Swap by swap through a nanobody against Csm2

The target was the bacterial CRISPR system Cms protein Csm2: MTGNALSLNKQANELGQYFAQGGERDRLSSSQIRNVLDKLQRMKSFDLTKLQLLRPLLAYAAGRHGGKVKELQKISDQAIQMVQNDQHFVNFKNFFEAIVAYHRYHGGK

The starting nanobody, numbered sequentially along its chain, was: QVQLQESGGGLVQPGGSLRLSCAASGTIFSSFLNGWYRQAPGKERELVASIFKGGVRLYAESVEGRFTISRDNVKNTLYLQMNSLKPEDTAMYYCRDNDLDSWGQGTQVTVSS

The predicted pose of the binder on its target:
Amino acid sequence: MTGNALSLNKQANELGQYFAQGGERDRLSSSQIRNVLDKLQRMKSFDLTKLQLLRPLLAYAAGRHGGKVKELQKISDQAIQMVQNDQHFVNFKNFFEAIVAYHRYHGGK
Amino acid sequence: QVQLQESGGGLVQPGGSLRLSCAASGTIFSSFLNGWYRQAPGKERELVASIFKGGVRLYAESVEGRFTISRDNVKNTLYLQMNSLKPEDTAMYYCRDNDLDSWGQGTQVTVSS
């Protein structure tokens, strides 16, 4: 999982705006992914086992809610597969958290 | 049902380039047709590049700056432009549609002097 900070920030902003769009039923709600976000925020460093366990949690949320949660799950699942060391993990964590932050900035709940 | 067919592999010298194609055919075009994987002999299949709606692209560190993933939605085709190829890039390359949990047959890329 690689990229410079400017590119990752720009992509996270675009995704956050996308996820905040639509009517109440169509847009992403932070409560739909809160379990995953909470677990990720508690991880202080790269732990392959704990990171891989986020993938079924994302899939569960996607299956339960569908829609844009499934789109976030697809992006996150692929990003997790590219994490191989501490630096990749920091990049992924920052990316995922930035998506959520920009979602709220663009009016998501 | 979407069917995937990879092409464009071959034998190339170090520093060379190849462009892989993955043609998708079937009933429904997927907006999330999205990834190239590779598998070298004796190794696990690894994800090397992904593309998502809105043009977001993710790359494995080993290929960053050398490979470019792209998609032509009119032709239902996923591409992988591979530049500055190295012997370590030698592998069978597969495309995948994330919505369909299916794999193509693969196309062999061999980089040797």
């Amino acid at each position: 999982m690689t990229g410079n900070a400017l590119s990752l920030n720009k992509q996270a902003n675009e995704l956050g705006q996308y996820f905040a769009q639509g009517g109440e039923r169509d847009r992403l709600s932070s409560s739909q992914i809160r379990n995953v976000l909470d677990k990720l925020q508690r991880m202080k460093s790269f732990d392959l086992t704990k990171l891989q366990l986020l993938r079924p949690l994302l899939a569960y949320a996607a299956g339960r809610h569908g829609g844009k949660v499934k789109e976030l799950q697809k992006i996150s699942d692929q990003a997790i597969q590219m994490v191989q060391n501490d630096q990749h993990f920091v990049n992924f964590k920052n990316f995922f958290e930035a998506i959520v932050a920009y979602h709220r900035y663009h009016g998501g709940k | 049902q979407v069917q995937l067919q990879e092409s464009g592999g071959g034998l190339v010298q170090p520093g060379g380039s190849l462009r892989l194609s993955c043609a998708a055919s079937g009933t429904i075009f997927s907006s999330f047709l999205n990834g190239w994987y590779r598998q070298a002999p004796g190794k696990e299949r690894e994800l090397v590049a992904s593309i998502f709606k809105g043009g977001v692209r993710l790359y494995a560190e080993s290929v960053e700056g050398r490979f470019t993933i792209s998609r032509d939605n009119v032709k239902n085709t996923l591409y992988l432009q591979m530049n500055s190829l190295k012997p370590e890039d030698t592998a069978m390359y597969y495309c995948r549609d994330n919505d369909l949990d299916s794999w193509g047959q693969g196309t062999q890329v061999t980089v040797s002097s």

All structures and all changes in binding described here were computed, and none was checked by experiment.

The first variant combined G55I and V56L in CDR2, and predicted affinity increased sharply. Gly55 had made no lasting contact, whereas Ile55 lay against the target's Glu14, Leu15 and Tyr18. Leu56 kept valine's contacts with target Gln11 and Leu15 and also reached Ile75 and Phe95. The binder's Phe52 traded target Lys74 for Leu15 and Tyr18, and its Lys53 gained a hydrogen bond to Tyr18. Burying more of this hydrophobic patch probably helped, though neither swap can be credited alone. Both were carried forward.

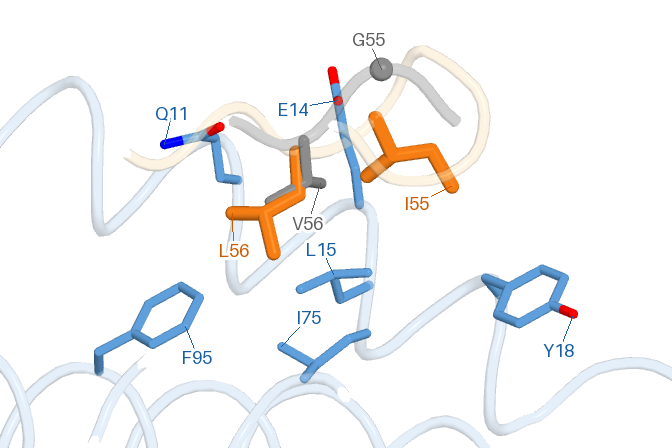
G55I and V56L by target Gln11, Glu14, Leu15, Tyr18, Ile75 and Phe95, with old side chains gray, new ones orange and target residues blue. Dashes in these pictures mark polar contacts in a single prediction; some don't hold up in repeat predictions, and the text doesn't count them.

N98E, in CDR3, left predicted affinity essentially unchanged. Asn98 had rested against the target's Lys74, while Glu98 made a backbone hydrogen bond with that residue and a hydrogen bond to Gln78. Polar groups give up bonds to water when they pair, which may explain the lack of gain. Asn98 stayed.

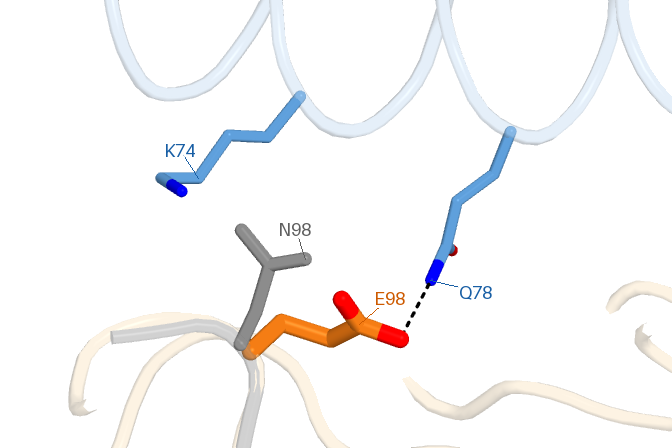
N98E with target Lys74 and Gln78.

S50I together with I55S, both in CDR2, scored far below the best design so far. No reliable bound arrangement emerged, so the new contacts are unknown. Isoleucine could not supply Ser50's hydrogen bond to the target's Gln78, and serine offered little to cover Leu15 and Tyr18 as Ile55 had. Either loss could have mattered, and the pair was dropped.

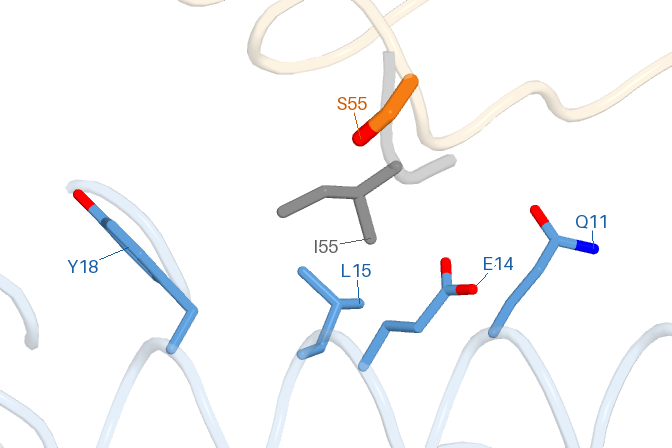
I55S with target Gln11, Glu14, Leu15 and Tyr18.

With F52Y and R57P in CDR2, computed binding went down steeply. Again the complex could not be modelled with confidence. Phe52 had been lying against the target's Leu15, Tyr18, Glu71 and Ile75, where an added hydroxyl might be hard to bury. Arg57 had bonded to target Gln11 through its backbone, and proline both lacks a backbone NH and restricts the chain's shape. Neither swap was kept.

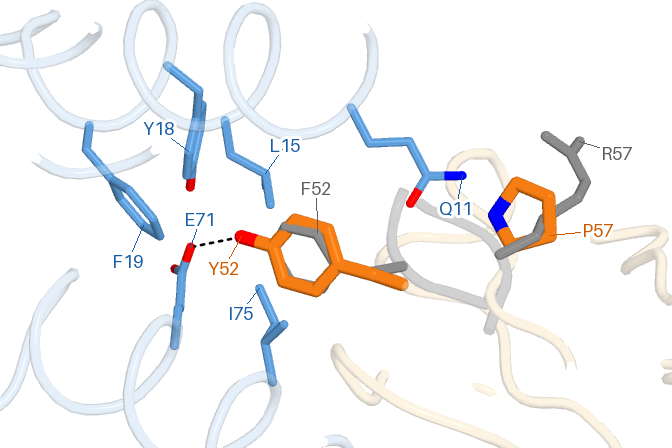
F52Y and R57P with target Gln11, Leu15, Tyr18, Glu71 and Ile75.

L58Y, also in CDR2, was predicted to diminish binding. Leu58 had touched the target's Ala79 and Met82. Tyrosine kept those, added Met1, Ile75 and Gln78, and hydrogen bonded to the backbone of Ile75, but the binder's Leu33 lost Gln78. The larger ring may have disturbed a close fit despite reaching more of the surface. Leucine was retained.

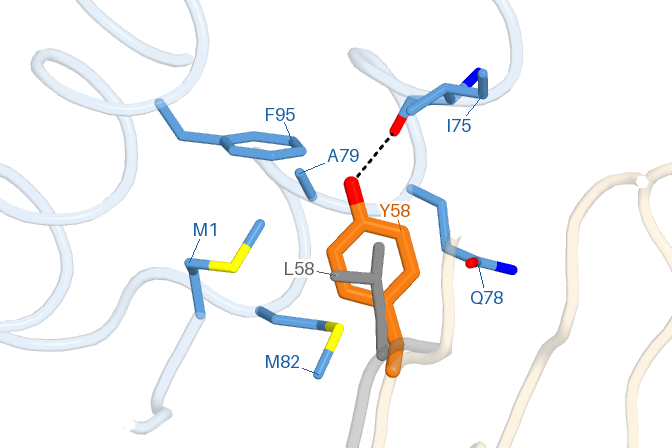
L58Y with target Met1, Ile75, Gln78, Ala79 and Met82.

The variant carrying F52L and I55A was expected to be a much weaker binder. Its position on the target was too uncertain to read contacts from. Both swaps shrank CDR2 side chains that had covered the target's Leu15 and Tyr18, so hydrophobic character alone was perhaps insufficient without the size and shape to fill the patch. It was set aside.

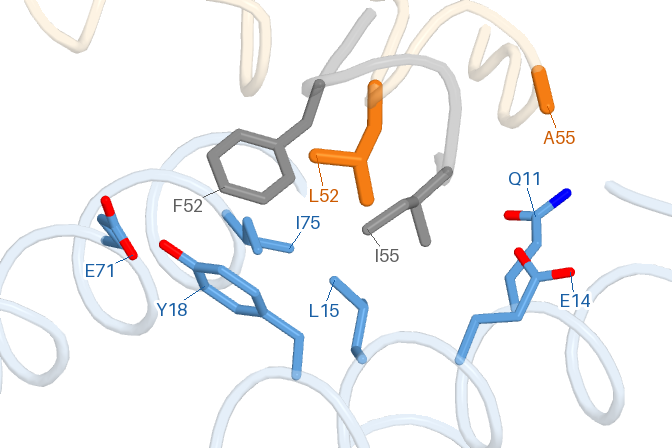
F52L and I55A with target Glu14, Leu15, Tyr18, Glu71 and Ile75.

Predicted affinity decreased with Y59H in CDR2 and D99T in CDR3. Tyr59 had only grazed the target's Met1, Thr2 and Met82, and histidine grazed just the latter two. Thr99 made no lasting contact where Asp99 had formed a salt bridge with target Lys74, while the binder's Phe32 picked up Glu71. The lost charge pair was one possible cause, but its effect could not be separated from the swap at 59. Both were discarded.

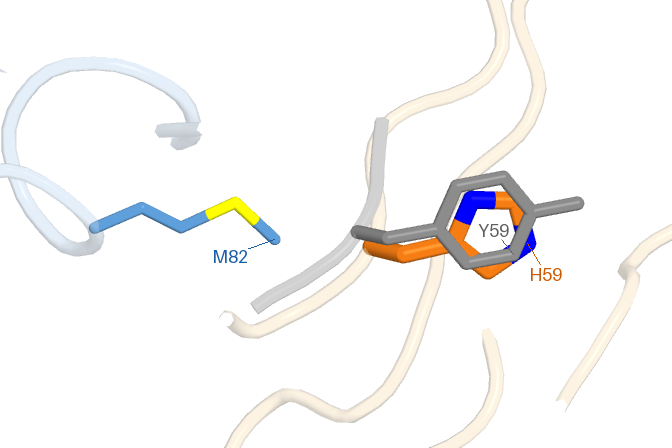
Y59H with target Met82.

G54K, in CDR2, scored above the best design so far. Glycine had no steady partner, and lysine only brushed the target's Glu14, while the binder's Lys53 lost its hydrogen bond to Tyr18. These contacts do not explain the gain, although a positive charge near a glutamate could be favorable. Lys54 was carried forward.

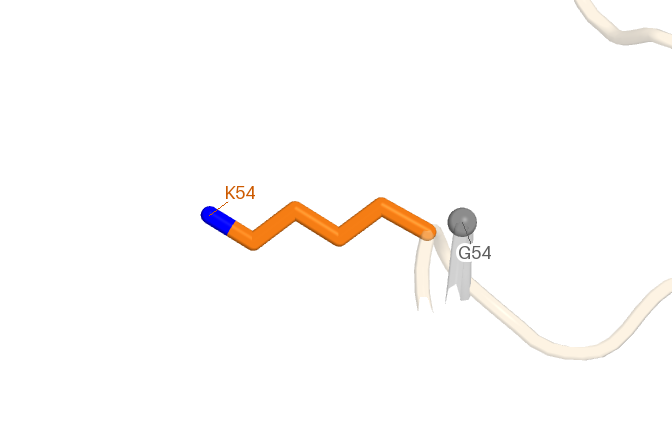
G54K, with no target residue close enough to be drawn.

The CDR1 pair F29L and F32N was predicted to boost binding. Neither phenylalanine was in steady contact by this stage, and Leu29 was not either, but Asn32 formed a hydrogen bond to the target's Glu71. An amide donor suits a carboxylate better than a phenyl ring does, which offers a plausible reason without excluding a contribution from Leu29. Both swaps were kept.

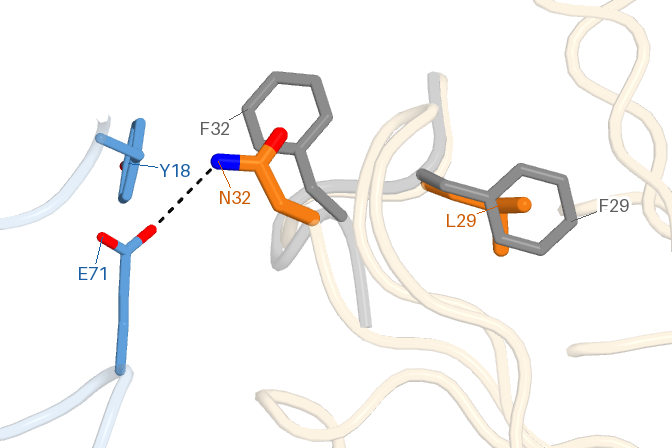
F29L and F32N with target Tyr18 and Glu71.

K53Q with L56P, in CDR2, brought a large decrease in predicted affinity. The modelling gave no trustworthy placement of the nanobody. Lys53 had leaned on the target's Tyr18, and Leu56 had reached Gln11, Ile75 and Phe95. Proline would shorten that reach and might distort the loop, though the swap at 53 could share the blame. The pair was rejected.

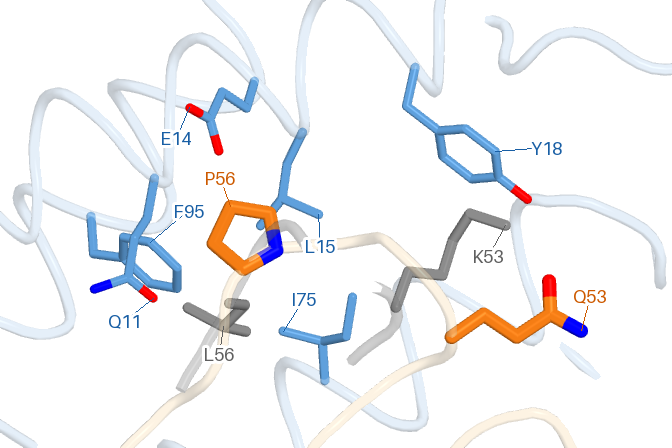
K53Q and L56P with target Gln11, Leu15, Tyr18, Ile75 and Phe95.

S50D plus N98L scored about level with the best design so far. Asp50 gave up serine's hydrogen bond to the target's Gln78 and only skimmed Gln78 and Met82. Leu98 kept the contact with target Lys74, added a backbone hydrogen bond there, and touched Gln78. The binder's Tyr37 gained a hydrogen bond to Gln78, while its Leu33 lost Gln78 and its Leu58 lost Ala79. Gains and losses may have cancelled, and neither swap was adopted.

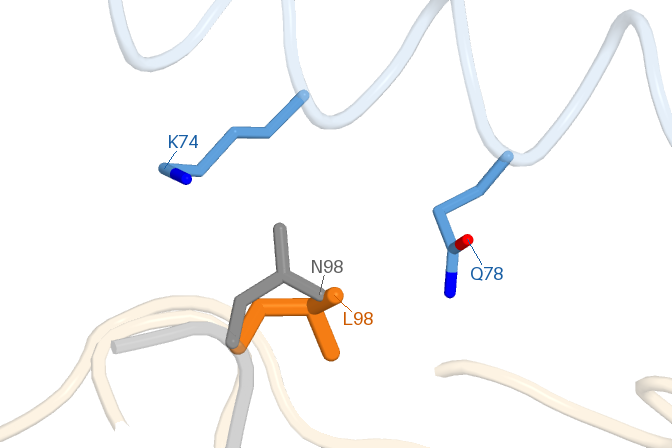
N98L with target Lys74 and Gln78.

S50H on its own sent computed binding far down. Histidine still sat against the target's Gln78 but lacked serine's hydrogen bond. Since the aspartate variant had lost that bond without an overall penalty, the bulk of the ring was probably part of the problem. Ser50 remained.

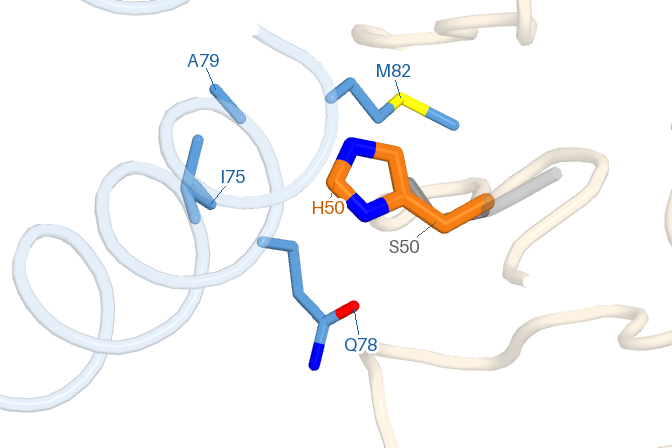
S50H with target Ile75, Gln78, Ala79 and Met82.

L33M in CDR1 and F52Q in CDR2 were predicted to diminish binding greatly. Leu33 had touched the target's Lys74, Ile75 and Gln78, whereas methionine held no steady contact. Gln52 kept Ile75 and hydrogen bonded to Gln78, but abandoned Leu15, Tyr18 and Glu71. The binder's Lys53 gained a salt bridge to target Glu71, while Asn32 lost its bond there and Ile55 lost Tyr18. New polar links apparently could not replace the hydrophobic cover, and the variant was dropped.

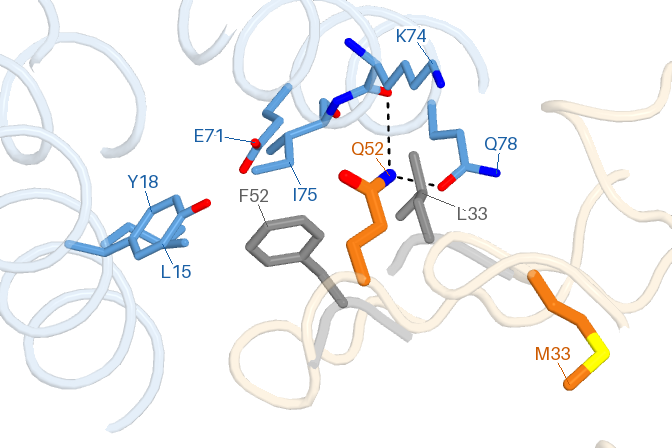
L33M and F52Q with target Leu15, Tyr18, Glu71, Lys74, Ile75 and Gln78.

The variant with L33Y and K53R scored below the best design so far. Tyr33 stayed against the target's Lys74 and Ile75 and hydrogen bonded to Gln78 and the Lys74 backbone. Arg53 added a hydrogen bond to its existing partner, target Tyr18, and a salt bridge to Glu71. The binder's Tyr37 also bonded to Gln78. However, its Asn32 lost Glu71, Leu58 lost Ala79 and Glu61 stopped resting against His88, suggesting that the larger residues shifted the overall fit. Neither was kept.

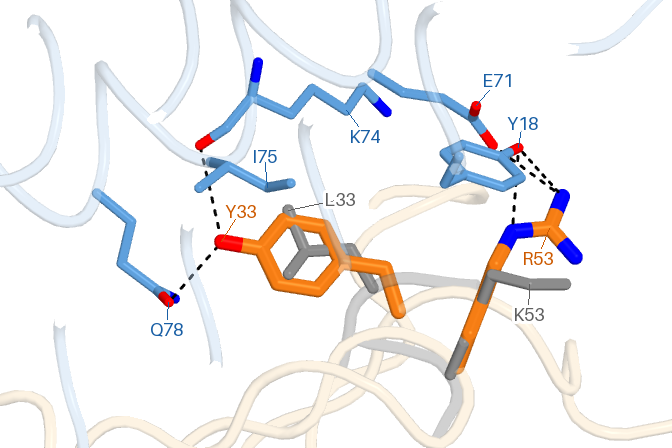
L33Y and K53R with target Tyr18, Glu71, Lys74, Ile75 and Gln78.

With N34F in CDR1 and L100Y in CDR3, computed binding went up. Neither position had a steady target contact before or after. The binder's Leu56 regained target Leu15, and its Asp99 lost the salt bridge to Lys74. The contacts leave the gain largely unexplained, though the new rings might have supported the loops from within. Both swaps were carried forward.

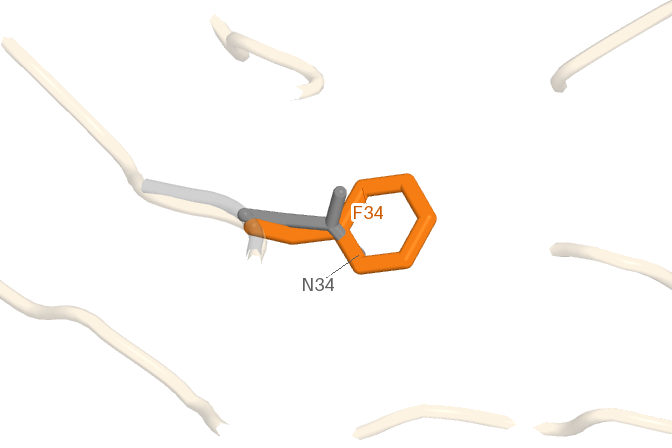
N34F, with no target residue near enough to be shown.

L33D combined with L56Y was expected to make a weaker binder. Asp33 kept only a faint touch on the target's Lys74 and Gln78, where leucine had sat closely. Tyr56 met the same target residues as Leu56: Gln11, Leu15, Ile75 and Phe95. The binder's Tyr37 and Leu58 picked up Gln78, but its Tyr59 lost a backbone bond to Thr2, Glu61 stopped leaning on His88, and Asn98 lost a hydrogen bond it had by then formed to Gln78. A looser fit at 33 or crowding at 56 could have been responsible. Both leucines stayed.

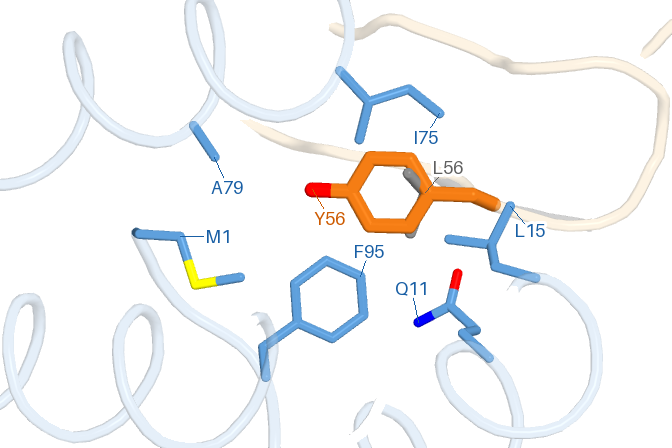
L56Y with target Gln11, Leu15, Ile75 and Phe95.

For L33F with S50D, predicted affinity decreased. Phe33 added the target's Ile75 to leucine's contacts with Lys74 and Gln78. Asp50 touched Gln78 without serine's hydrogen bond, and the binder's Tyr37 bonded to it instead. Because S50D had appeared in a neutral pair, the ring at 33 was a suspect, but Leu98 might have masked a cost in that earlier variant. These swaps were not retained.

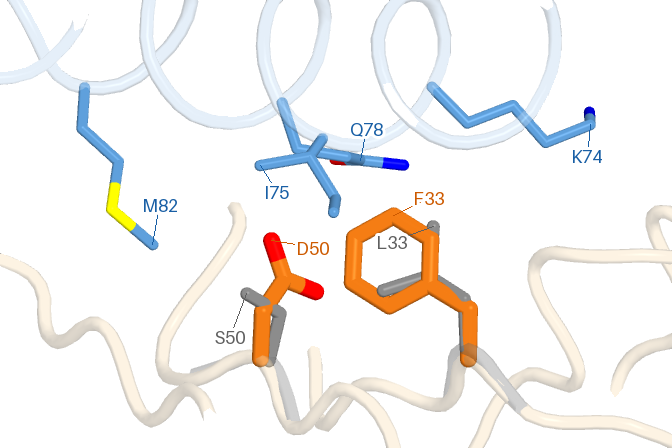
L33F and S50D with target Lys74, Ile75, Gln78 and Met82.

I55L and L58I, both in CDR2, scored far below the best design so far. Leu55 kept the target's Leu15 and Tyr18 but lost Glu14, and Ile58 kept Met82 but lost Met1 and Ala79. The binder's Asp99 recovered its salt bridge to Lys74, without rescuing the variant. Leucine and isoleucine differ only in branching, so shape seemed to matter at one or both sites. The pair was discarded.

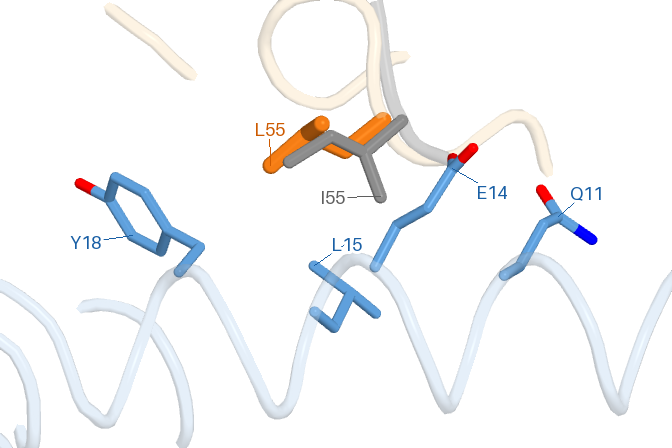
I55L with target Gln11, Glu14, Leu15 and Tyr18.

The best design overall was the one completed by N34F and L100Y, which also carried F29L, F32N, G54K, G55I and V56L. It was expected to be a much stronger binder than the starting nanobody, and its interface was modelled with confidence.

Its sequence was: QVQLQESGGGLVQPGGSLRLSCAASGTILSSNLFGWYRQAPGKERELVASIFKKILRLYAESVEGRFTISRDNVKNTLYLQMNSLKPEDTAMYYCRDNDYDSWGQGTQVTVSS

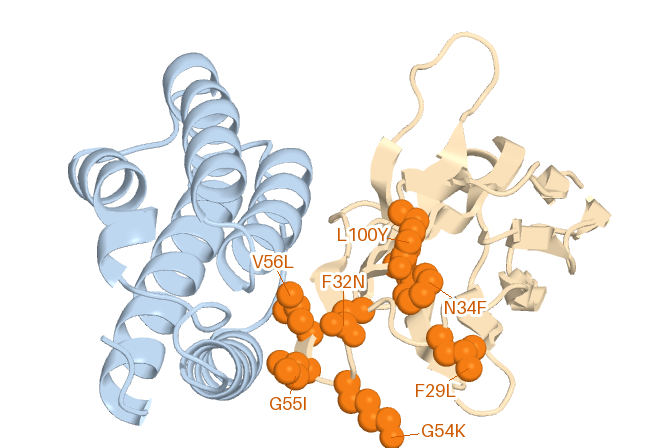
The whole final complex, with the target pale blue, the binder pale orange and side chains that differ from the start as orange spheres.

The predictions favor a binder that covers Csm2's helical face with closely fitting hydrophobic side chains, mainly from CDR2. That means phenylalanine at 52, isoleucine at 55 and leucine at 56 over the target's Leu15, Tyr18, Ile75 and Phe95. It also means leucine at 58 against target Met1, Ala79 and Met82, and at 33 against Lys74 and Gln78. The binder's framework Leu47, never varied, extended this cover over Gln78 and Met82.

Around that core, the favored design has a small serine at 50 bonding to target Gln78, an asparagine at 32 bonding to Glu71, and lysines at 53 and 54. Backbone bonds from binder positions 57 and 59 hold target Gln11 and Thr2, and framework Glu61 meets His88. Position 98 appeared tolerant, the salt bridge from 99 was not essential, and Phe34 and Tyr100 were favored as a pair without steady target contact.

The predictions argue against bulk at 50, tyrosine at 58 and, less certainly because those swaps came in pairs, replacing Leu33 or Phe52, shrinking Ile55, interchanging leucine and isoleucine at 55 and 58, or placing proline at 56 or 57. Extra hydrogen bonds and salt bridges did not raise predicted affinity when they came at the expense of the existing fit.